# An antibody Fv against a pyridoxamine 5'-phosphate oxidase family protein

A lone arginine, set on a valine-rich strand, is the only basic residue in an otherwise acidic and nonpolar site on a pyridoxamine 5'-phosphate oxidase family protein from Georgenia yuyongxinii. The site also takes in the end of a helix and nearby loops. Every structure and binding outcome described here is computed rather than measured.

Target sequence: MSIKVEVAELGAAMAEHDFAYLLSPGQERPHVVALVPRLVGGELVLDSPGRSALALAGDHPAVTLVFPPRQASGFTLIVDGVVRAVDAESDSSGVPTLTVVPAHAILHRPAVRTS

Starting Fv: VH: QVQLPESGPRLVKPSETLSLTCSVSGESISISKYAWTWIRQHPGKGLEWIGNIFNSGRTNYSPSLKTRLTISIDTSKNQFYLRLNSATAADTAVYYCARGPRRYRKTGSDISGLEVWGQGTTVTVSS VL: DIVMTQSPLSLPVTPGEPASISCRSSQSLGKKLEVPYLDWYLQKPGQSPQLLIYLYSYRFSGVPDRFSGSGSGTYFTLKISRVEAEDVGVYYCMQQLQTPLTFGQGTKVEIK

Numbering is sequential along each chain. Antibody residues are labelled VH or VL, and unlabelled residues belong to the target. Each design is compared with the parent sequence, meaning the best one so far.

At the start, VH E115 forms a salt bridge with that arginine, R84. The CDR-H3 loop runs along the strand at A85 and V86, and VH R105 pairs with D59 on the helix. VL covers P61 and V82.

## CDR-H3 and the neighbouring loops

The VH N55S + R103I + K106P design is assessed against the parent sequence, and its predicted binding is far worse. In the parent, VH N55 has no stable contact, VH R103 grazes G58, P61, V83 and V86, and VH K106 grazes D59. The variant cannot be placed reliably on the target, and these faint contacts do not reveal which mutation is responsible.

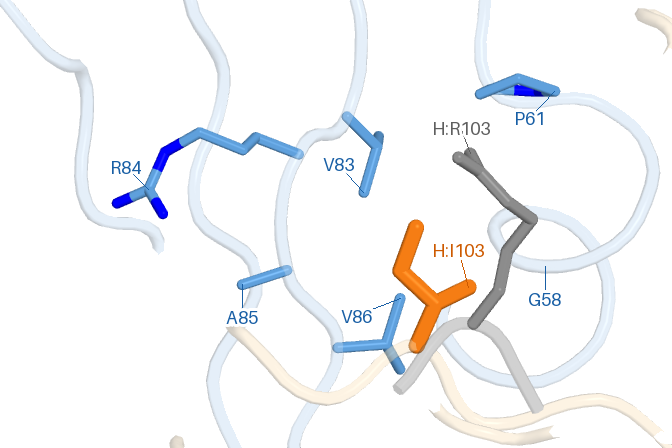
VH R103I near G58, P61 and V83 to V86, with the old side chain gray, the new one orange and the target's residues blue. Here and below, any dashes link polar atoms that lie close in one sampled model; some don't hold up in repeat predictions, and the text doesn't count them.

When VH P101L is applied, the hold on the target is predicted to weaken. The proline rests against R84 and A85, whereas the leucine variant has no dependable binding geometry. Proline restricts the backbone, so it may help shape CDR-H3 in this particular sequence context.

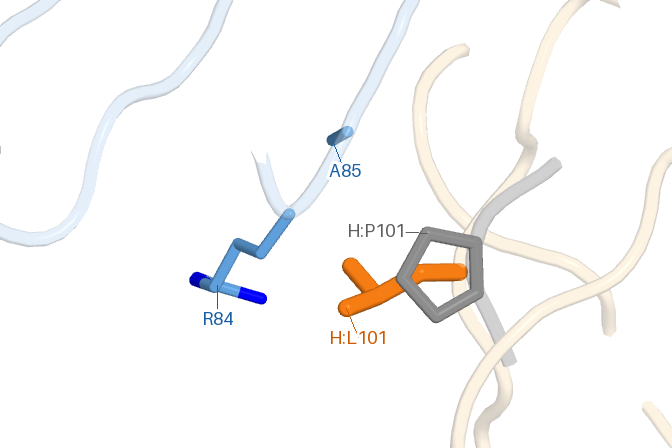
VH P101L beside R84 and A85.

Following VH K106R and VL L55I + Y58N, the target is expected to be bound far less well. VH K106 only skims D59, but VL L55 and VL Y58 lie against P61 and V82, respectively. The model finds no convincing arrangement for the variant. Disturbing this nonpolar cover is a plausible cause, although the mutations are not separated.

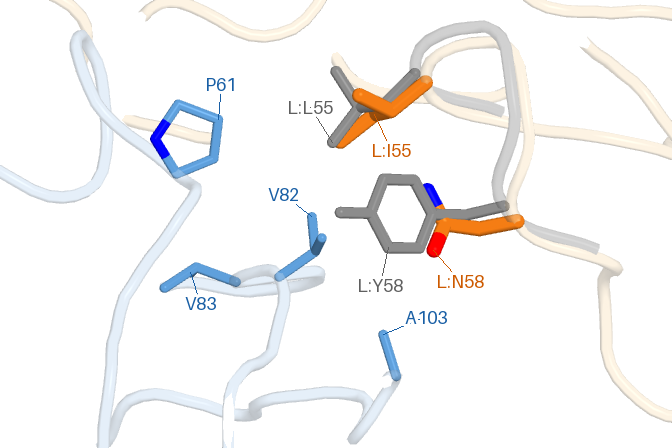
VL L55I + Y58N with P61, V82, V83 and A103.

Set against the parent sequence, VH R103F underperforms by a wide predicted margin. The arginine's light touches on G58, P61, V83 and V86 give way to an uncertain docking position. Since this mutation stands alone, the position matters more than its contacts suggest. A rigid ring probably cannot replace a long, flexible, positively charged side chain here.

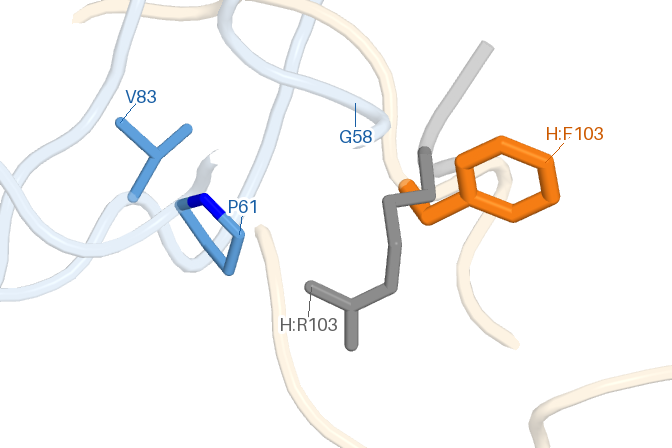
VH R103F, with the variant laid onto the earlier design's pose near G58, P61 and V83.

## The strand edge and the end of the helix

The VH Y104W design's predicted affinity appears about the same as the parent's. Tyrosine lies against V86 and A88. Tryptophan keeps those contacts, reaches E89 and hydrogen-bonds to the V86 backbone. There seems to be room for either aromatic, but the added contacts bring no clear benefit, and tyrosine stays.

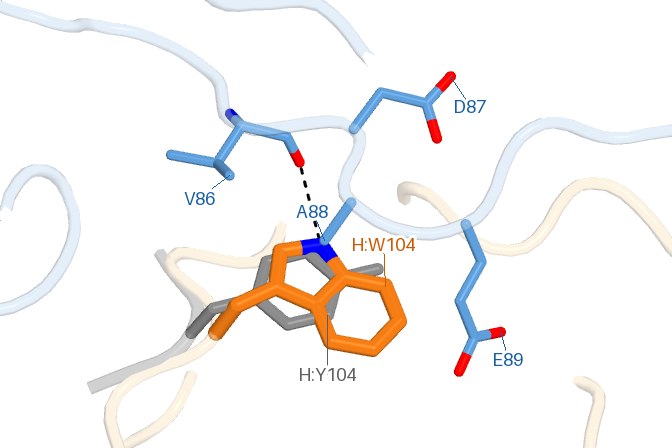
VH Y104W alongside V86, D87, A88 and E89.

Compared with the parent sequence, VL Y37F is judged a better binder in the prediction. Tyrosine hydrogen-bonds to the backbone of G58 and D59, while phenylalanine, lacking the hydroxyl, simply rests against D59. A buried hydroxyl must give up its water, and its new bonds may not repay that cost here. The mutation is carried forward.

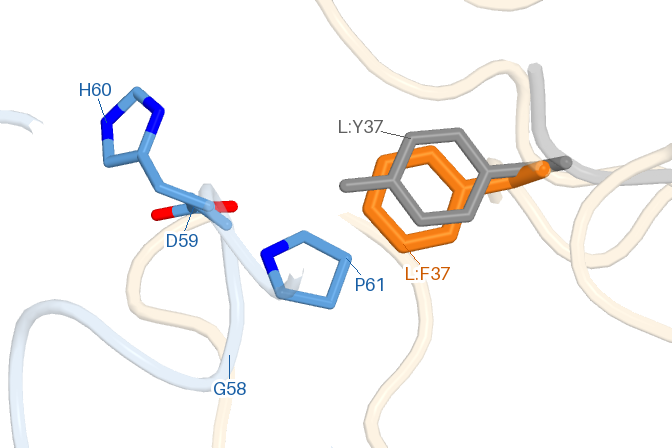
VL Y37F next to G58, D59, H60 and P61.

With VH R103I + S109Y and VL V35I applied, modelled binding weakens sharply. In the parent, VH R103 still makes only glancing contacts, VH S109 has no regular partner and VL V35 sits against A62. The variant has no trustworthy placement. Loss of the arginine is the leading suspect, given the phenylalanine result, but the other mutations may contribute.

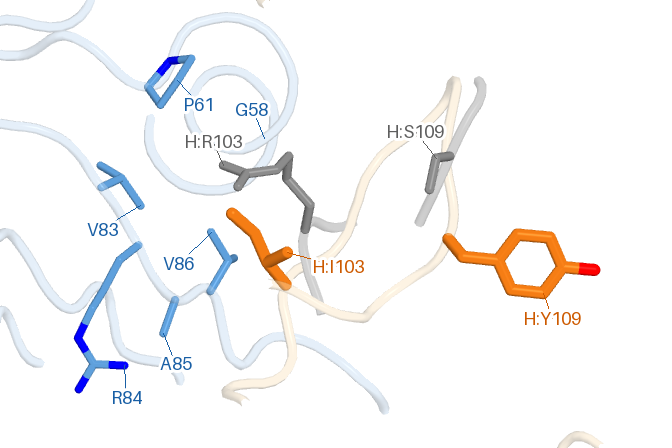
VH R103I + S109Y, with G58, P61 and V83 to V86 drawn.

After VH R103E, the target is predicted to be held much more weakly than by the parent sequence. The arginine's slight contacts around G58 and V83 are replaced by no well-defined binding mode. Glutamate is shorter, cannot donate hydrogen bonds to backbone carbonyls and brings negative charge to an acidic site. Together with phenylalanine, it suggests a need for arginine's reach and positive, hydrogen-donating tip.

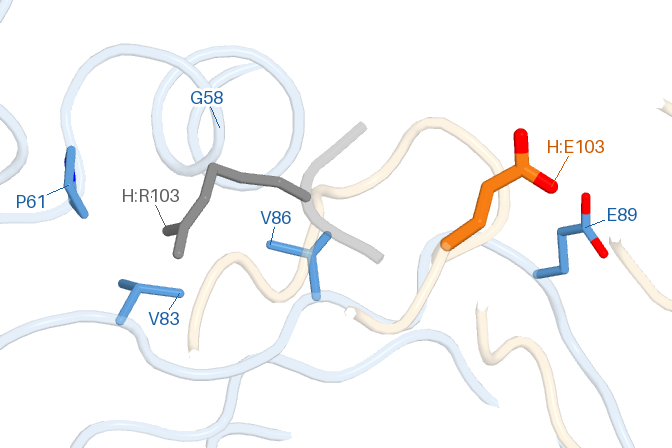
VH R103E, with the variant laid onto the earlier design's pose near G58, P61, V83, V86 and E89.

The set VH S30H + K106R + T107K roughly matches the parent sequence in predicted binding. VH H30 brushes D91, where serine had no lasting contact. VH R106 loses the lysine's faint touches on A55 and D59, and VH K107 skims D59 as threonine did. Elsewhere, VH S112 gains a hydrogen bond to the R84 backbone. The added positive charge finds no firm partner, which may explain the tie, and the parent is retained.

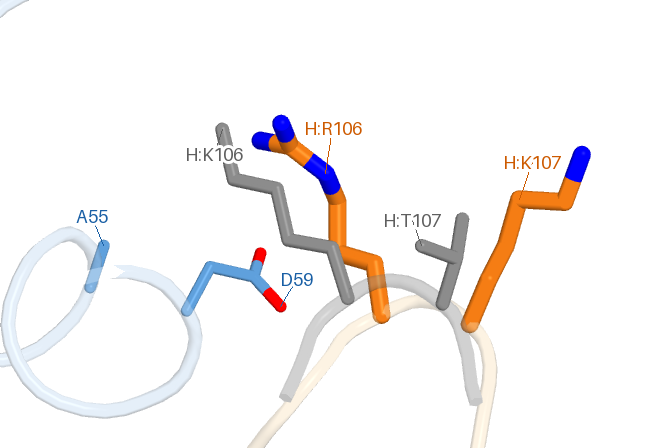
VH K106R + T107K near A55 and D59.

For VH P101L + R102S + K106P, computed affinity appears higher than the parent's. VH L101 covers R84 and A85, where proline in this parent meets only A85. VH S102 gives up the arginine's salt bridge with E89, but keeps the main-chain pairing with V86 and adds a hydrogen bond to that residue's backbone. VH P106 settles against A55, which lysine only grazed.

The surroundings shift too. VH R58 takes over the salt bridge with E89, and VH T107 hydrogen-bonds to D59. On the other side of the balance, VH K33 comes near the like-charged R84, and packing is lost between VH S32 and E89 and between VH R105 and D59. Leucine was unfavorable alone in the starting sequence, so its effect seems to depend on context, perhaps including the new proline. No single mutation can take the credit, and all three enter the parent sequence.

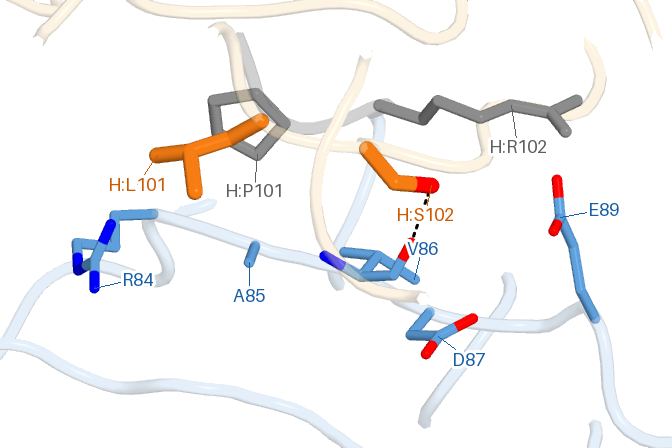
VH P101L + R102S along R84 to D87, with E89 also drawn.

## Where CDR-H3 meets CDR-L1

Evaluated against this new parent, VH R103I with VL G30T + V35I is predicted to bind far worse. VH R103 now lies against G58 and hydrogen-bonds to the V83 backbone, a bond that isoleucine's side chain cannot make. VL G30 has no persistent contact, and VL V35 rests on P61. The variant's position is unresolved, which fits a need for the arginine without excluding harm from the VL mutations.

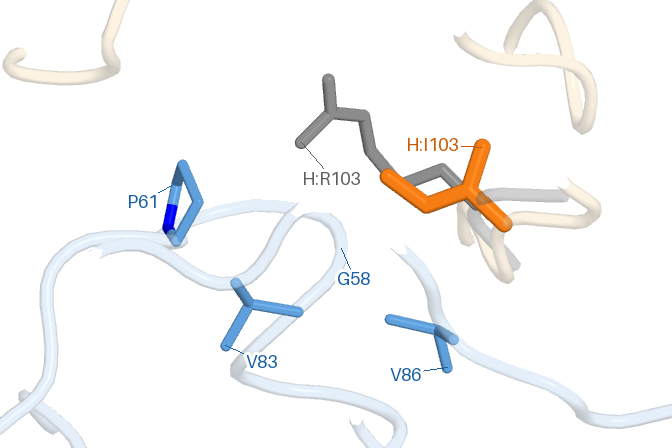
VH R103I among G58, P61, V83 and V86.

When VH R103I + S109Y and VL K32R are introduced, association with the target is expected to weaken greatly. Neither VH S109 nor VL K32 engages the target consistently in the parent, so the only established contacts at stake are those of VH R103 with G58 and V83. No reliable complex emerges, and suspicion again falls on the isoleucine.

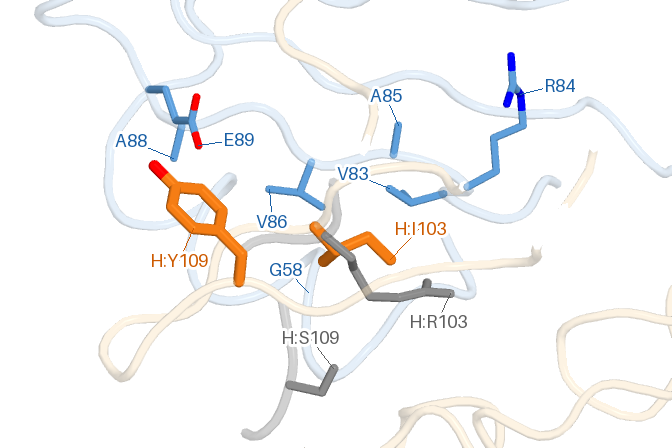
VH R103I + S109Y, with the variant laid onto the earlier design's pose near G58, V83 to V86, A88 and E89.

Following VH S32T + P106D and VL F37Y, the target is bound far less well in the prediction. In the parent, VH S32 hydrogen-bonds to D87, VH P106 meets A55 and VL F37 covers D59 and P61. The variant does not dock convincingly. Aspartate puts negative charge near the acidic helix, and tyrosine reverses an earlier gain, so several causes are plausible.

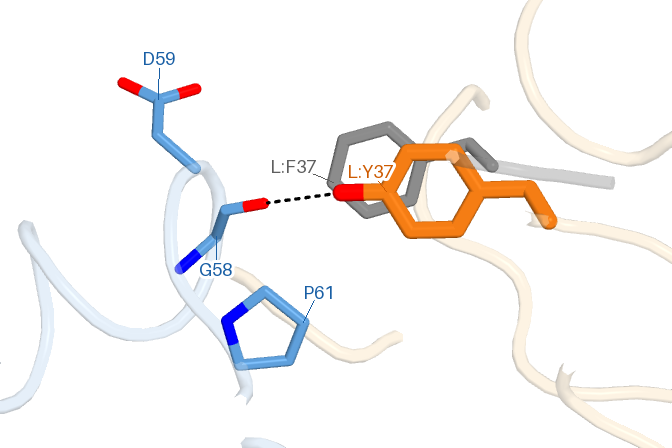
VL F37Y beside G58, D59 and P61.

## The acidic loop and the rim of the site

The combination of VH S109Y and VL K32R + Y56N outperforms the parent sequence in computed binding. VH Y109 lies across A88 and E89, with which serine made no regular contact. Neither VL position engages the target steadily, before or after. VH R103 trades its hydrogen bond to the V83 backbone for one to the G58 backbone, VH Y104 reaches L54, and VH T107 loses its bond to D59.

The new aromatic packing is the most direct explanation, though it is not tested alone. This design also differs from the VH R103I + S109Y and VL K32R design only in keeping VH R103 and adding VL Y56N, which strengthens the case for the arginine. All three mutations are carried forward.

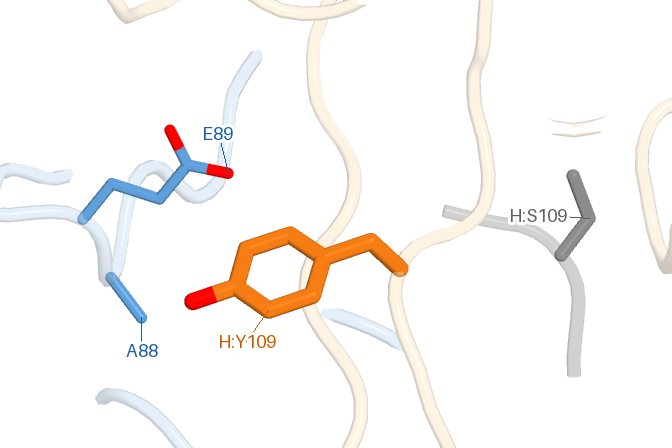
VH S109Y near A88 and E89, with the old binder laid onto the new pose.

The predicted affinity of VH K33N + R103G with VL F37L appears far lower than the parent's. VH K33 forms a salt bridge with E43, lies along A85 and D87, and hydrogen-bonds to D87 through its backbone. VH R103 contacts G58 and now pairs with D59, while VL F37 covers D59 and P61. The variant has no credible placement. Removing both positive charges and shrinking the aromatic side chain could each contribute.

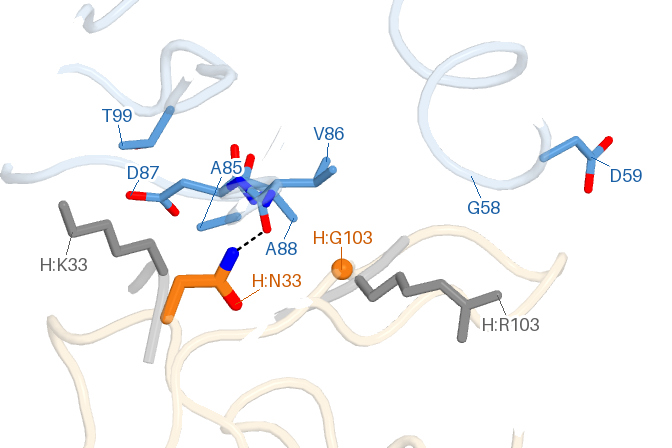
VH K33N + R103G, with G58, D59, A85 to A88 and T99 drawn.

Measured against the parent sequence by prediction alone, VH R103I with VL G30T + E34G is judged to bind much worse. The two VL residues have no steady partners in the parent. Isoleucine, however, can supply neither the arginine's hydrogen bond to the G58 backbone nor its salt bridge with D59. The variant's docking is uncertain, as with every replacement tried at this position.

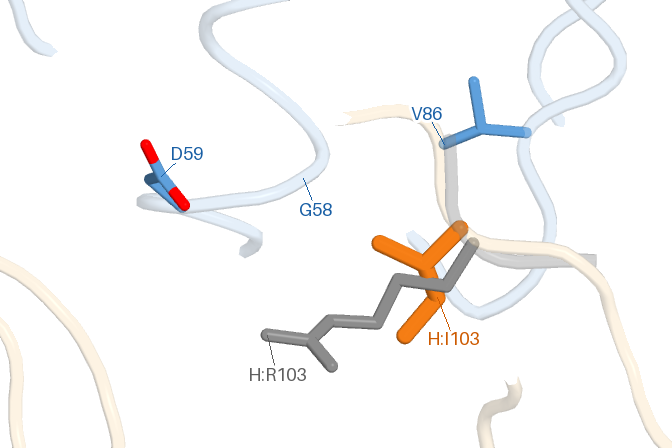
VH R103I near G58, D59 and V86.

With VH S32G + G113Y and VL Y58I in place, modelled binding weakens markedly. VH G32 loses the serine's hydrogen bond to D87, and its contact with D91 fades to a graze. VH Y113 only brushes R84, as glycine did, and VL I58 still meets V82 as tyrosine did.

Elsewhere, VH K33 loses its packing against A85 and its backbone bond to D87, and VH R58 parts from E89. A new hydrogen bond from VH Y109 to the A88 backbone and contact between VL V35 and V82 apparently do not compensate. The losses suggest a loosened grip around the acidic loop, though glycine cannot be blamed alone.

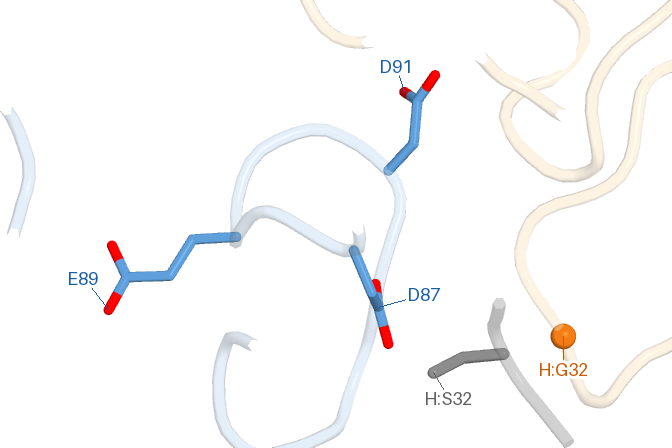
VH S32G beside D87, E89 and D91.

## The whole interface

The best design overall carries VH P101L + R102S + K106P + S109Y and VL K32R + Y37F + Y56N. Its predicted binding is far better than that of the starting Fv, and its interface is modelled with confidence.

Final Fv: VH: QVQLPESGPRLVKPSETLSLTCSVSGESISISKYAWTWIRQHPGKGLEWIGNIFNSGRTNYSPSLKTRLTISIDTSKNQFYLRLNSATAADTAVYYCARGLSRYRPTGYDISGLEVWGQGTTVTVSS VL: DIVMTQSPLSLPVTPGEPASISCRSSQSLGKRLEVPFLDWYLQKPGQSPQLLIYLNSYRFSGVPDRFSGSGSGTYFTLKISRVEAEDVGVYYCMQQLQTPLTFGQGTKVEIK

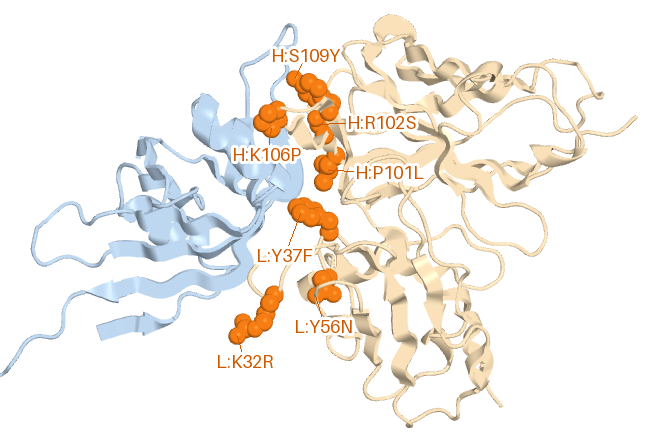
The final complex, with the target pale blue, the binder pale orange and side chains that differ from the start as orange spheres.

The predictions favor arginine at VH 103 most consistently, reaching the G58 backbone and D59 with VH R105 alongside. Other charges also meet complementary partners: VH K33 with E43, VH R58 with E89 and VH E115 with R84. Along the strand, the favored loop pairs with the V86 backbone through VH S102 and an aromatic at VH 104, where tyrosine and tryptophan fare about equally. VH L101 and VH P106 supply nonpolar contact, but are supported only as a set with VH S102.

Around the acidic loop, the models favor a small hydrogen-bonding side chain at VH 32 for D87 and, more tentatively, tyrosine at VH 109 over A88 and E89. They prefer phenylalanine to tyrosine at VL 37, and retain the nonpolar cover of VL V35, VL Y54, VL L55 and VL Y58 over P61 and V82.

The predictions argue against nonpolar, acidic or glycine replacements for VH R103, against introducing leucine alone at VH 101 in the starting loop, and against stripping polar contacts from the acidic loop. Extra charge or bulk without a partner shows no predicted benefit.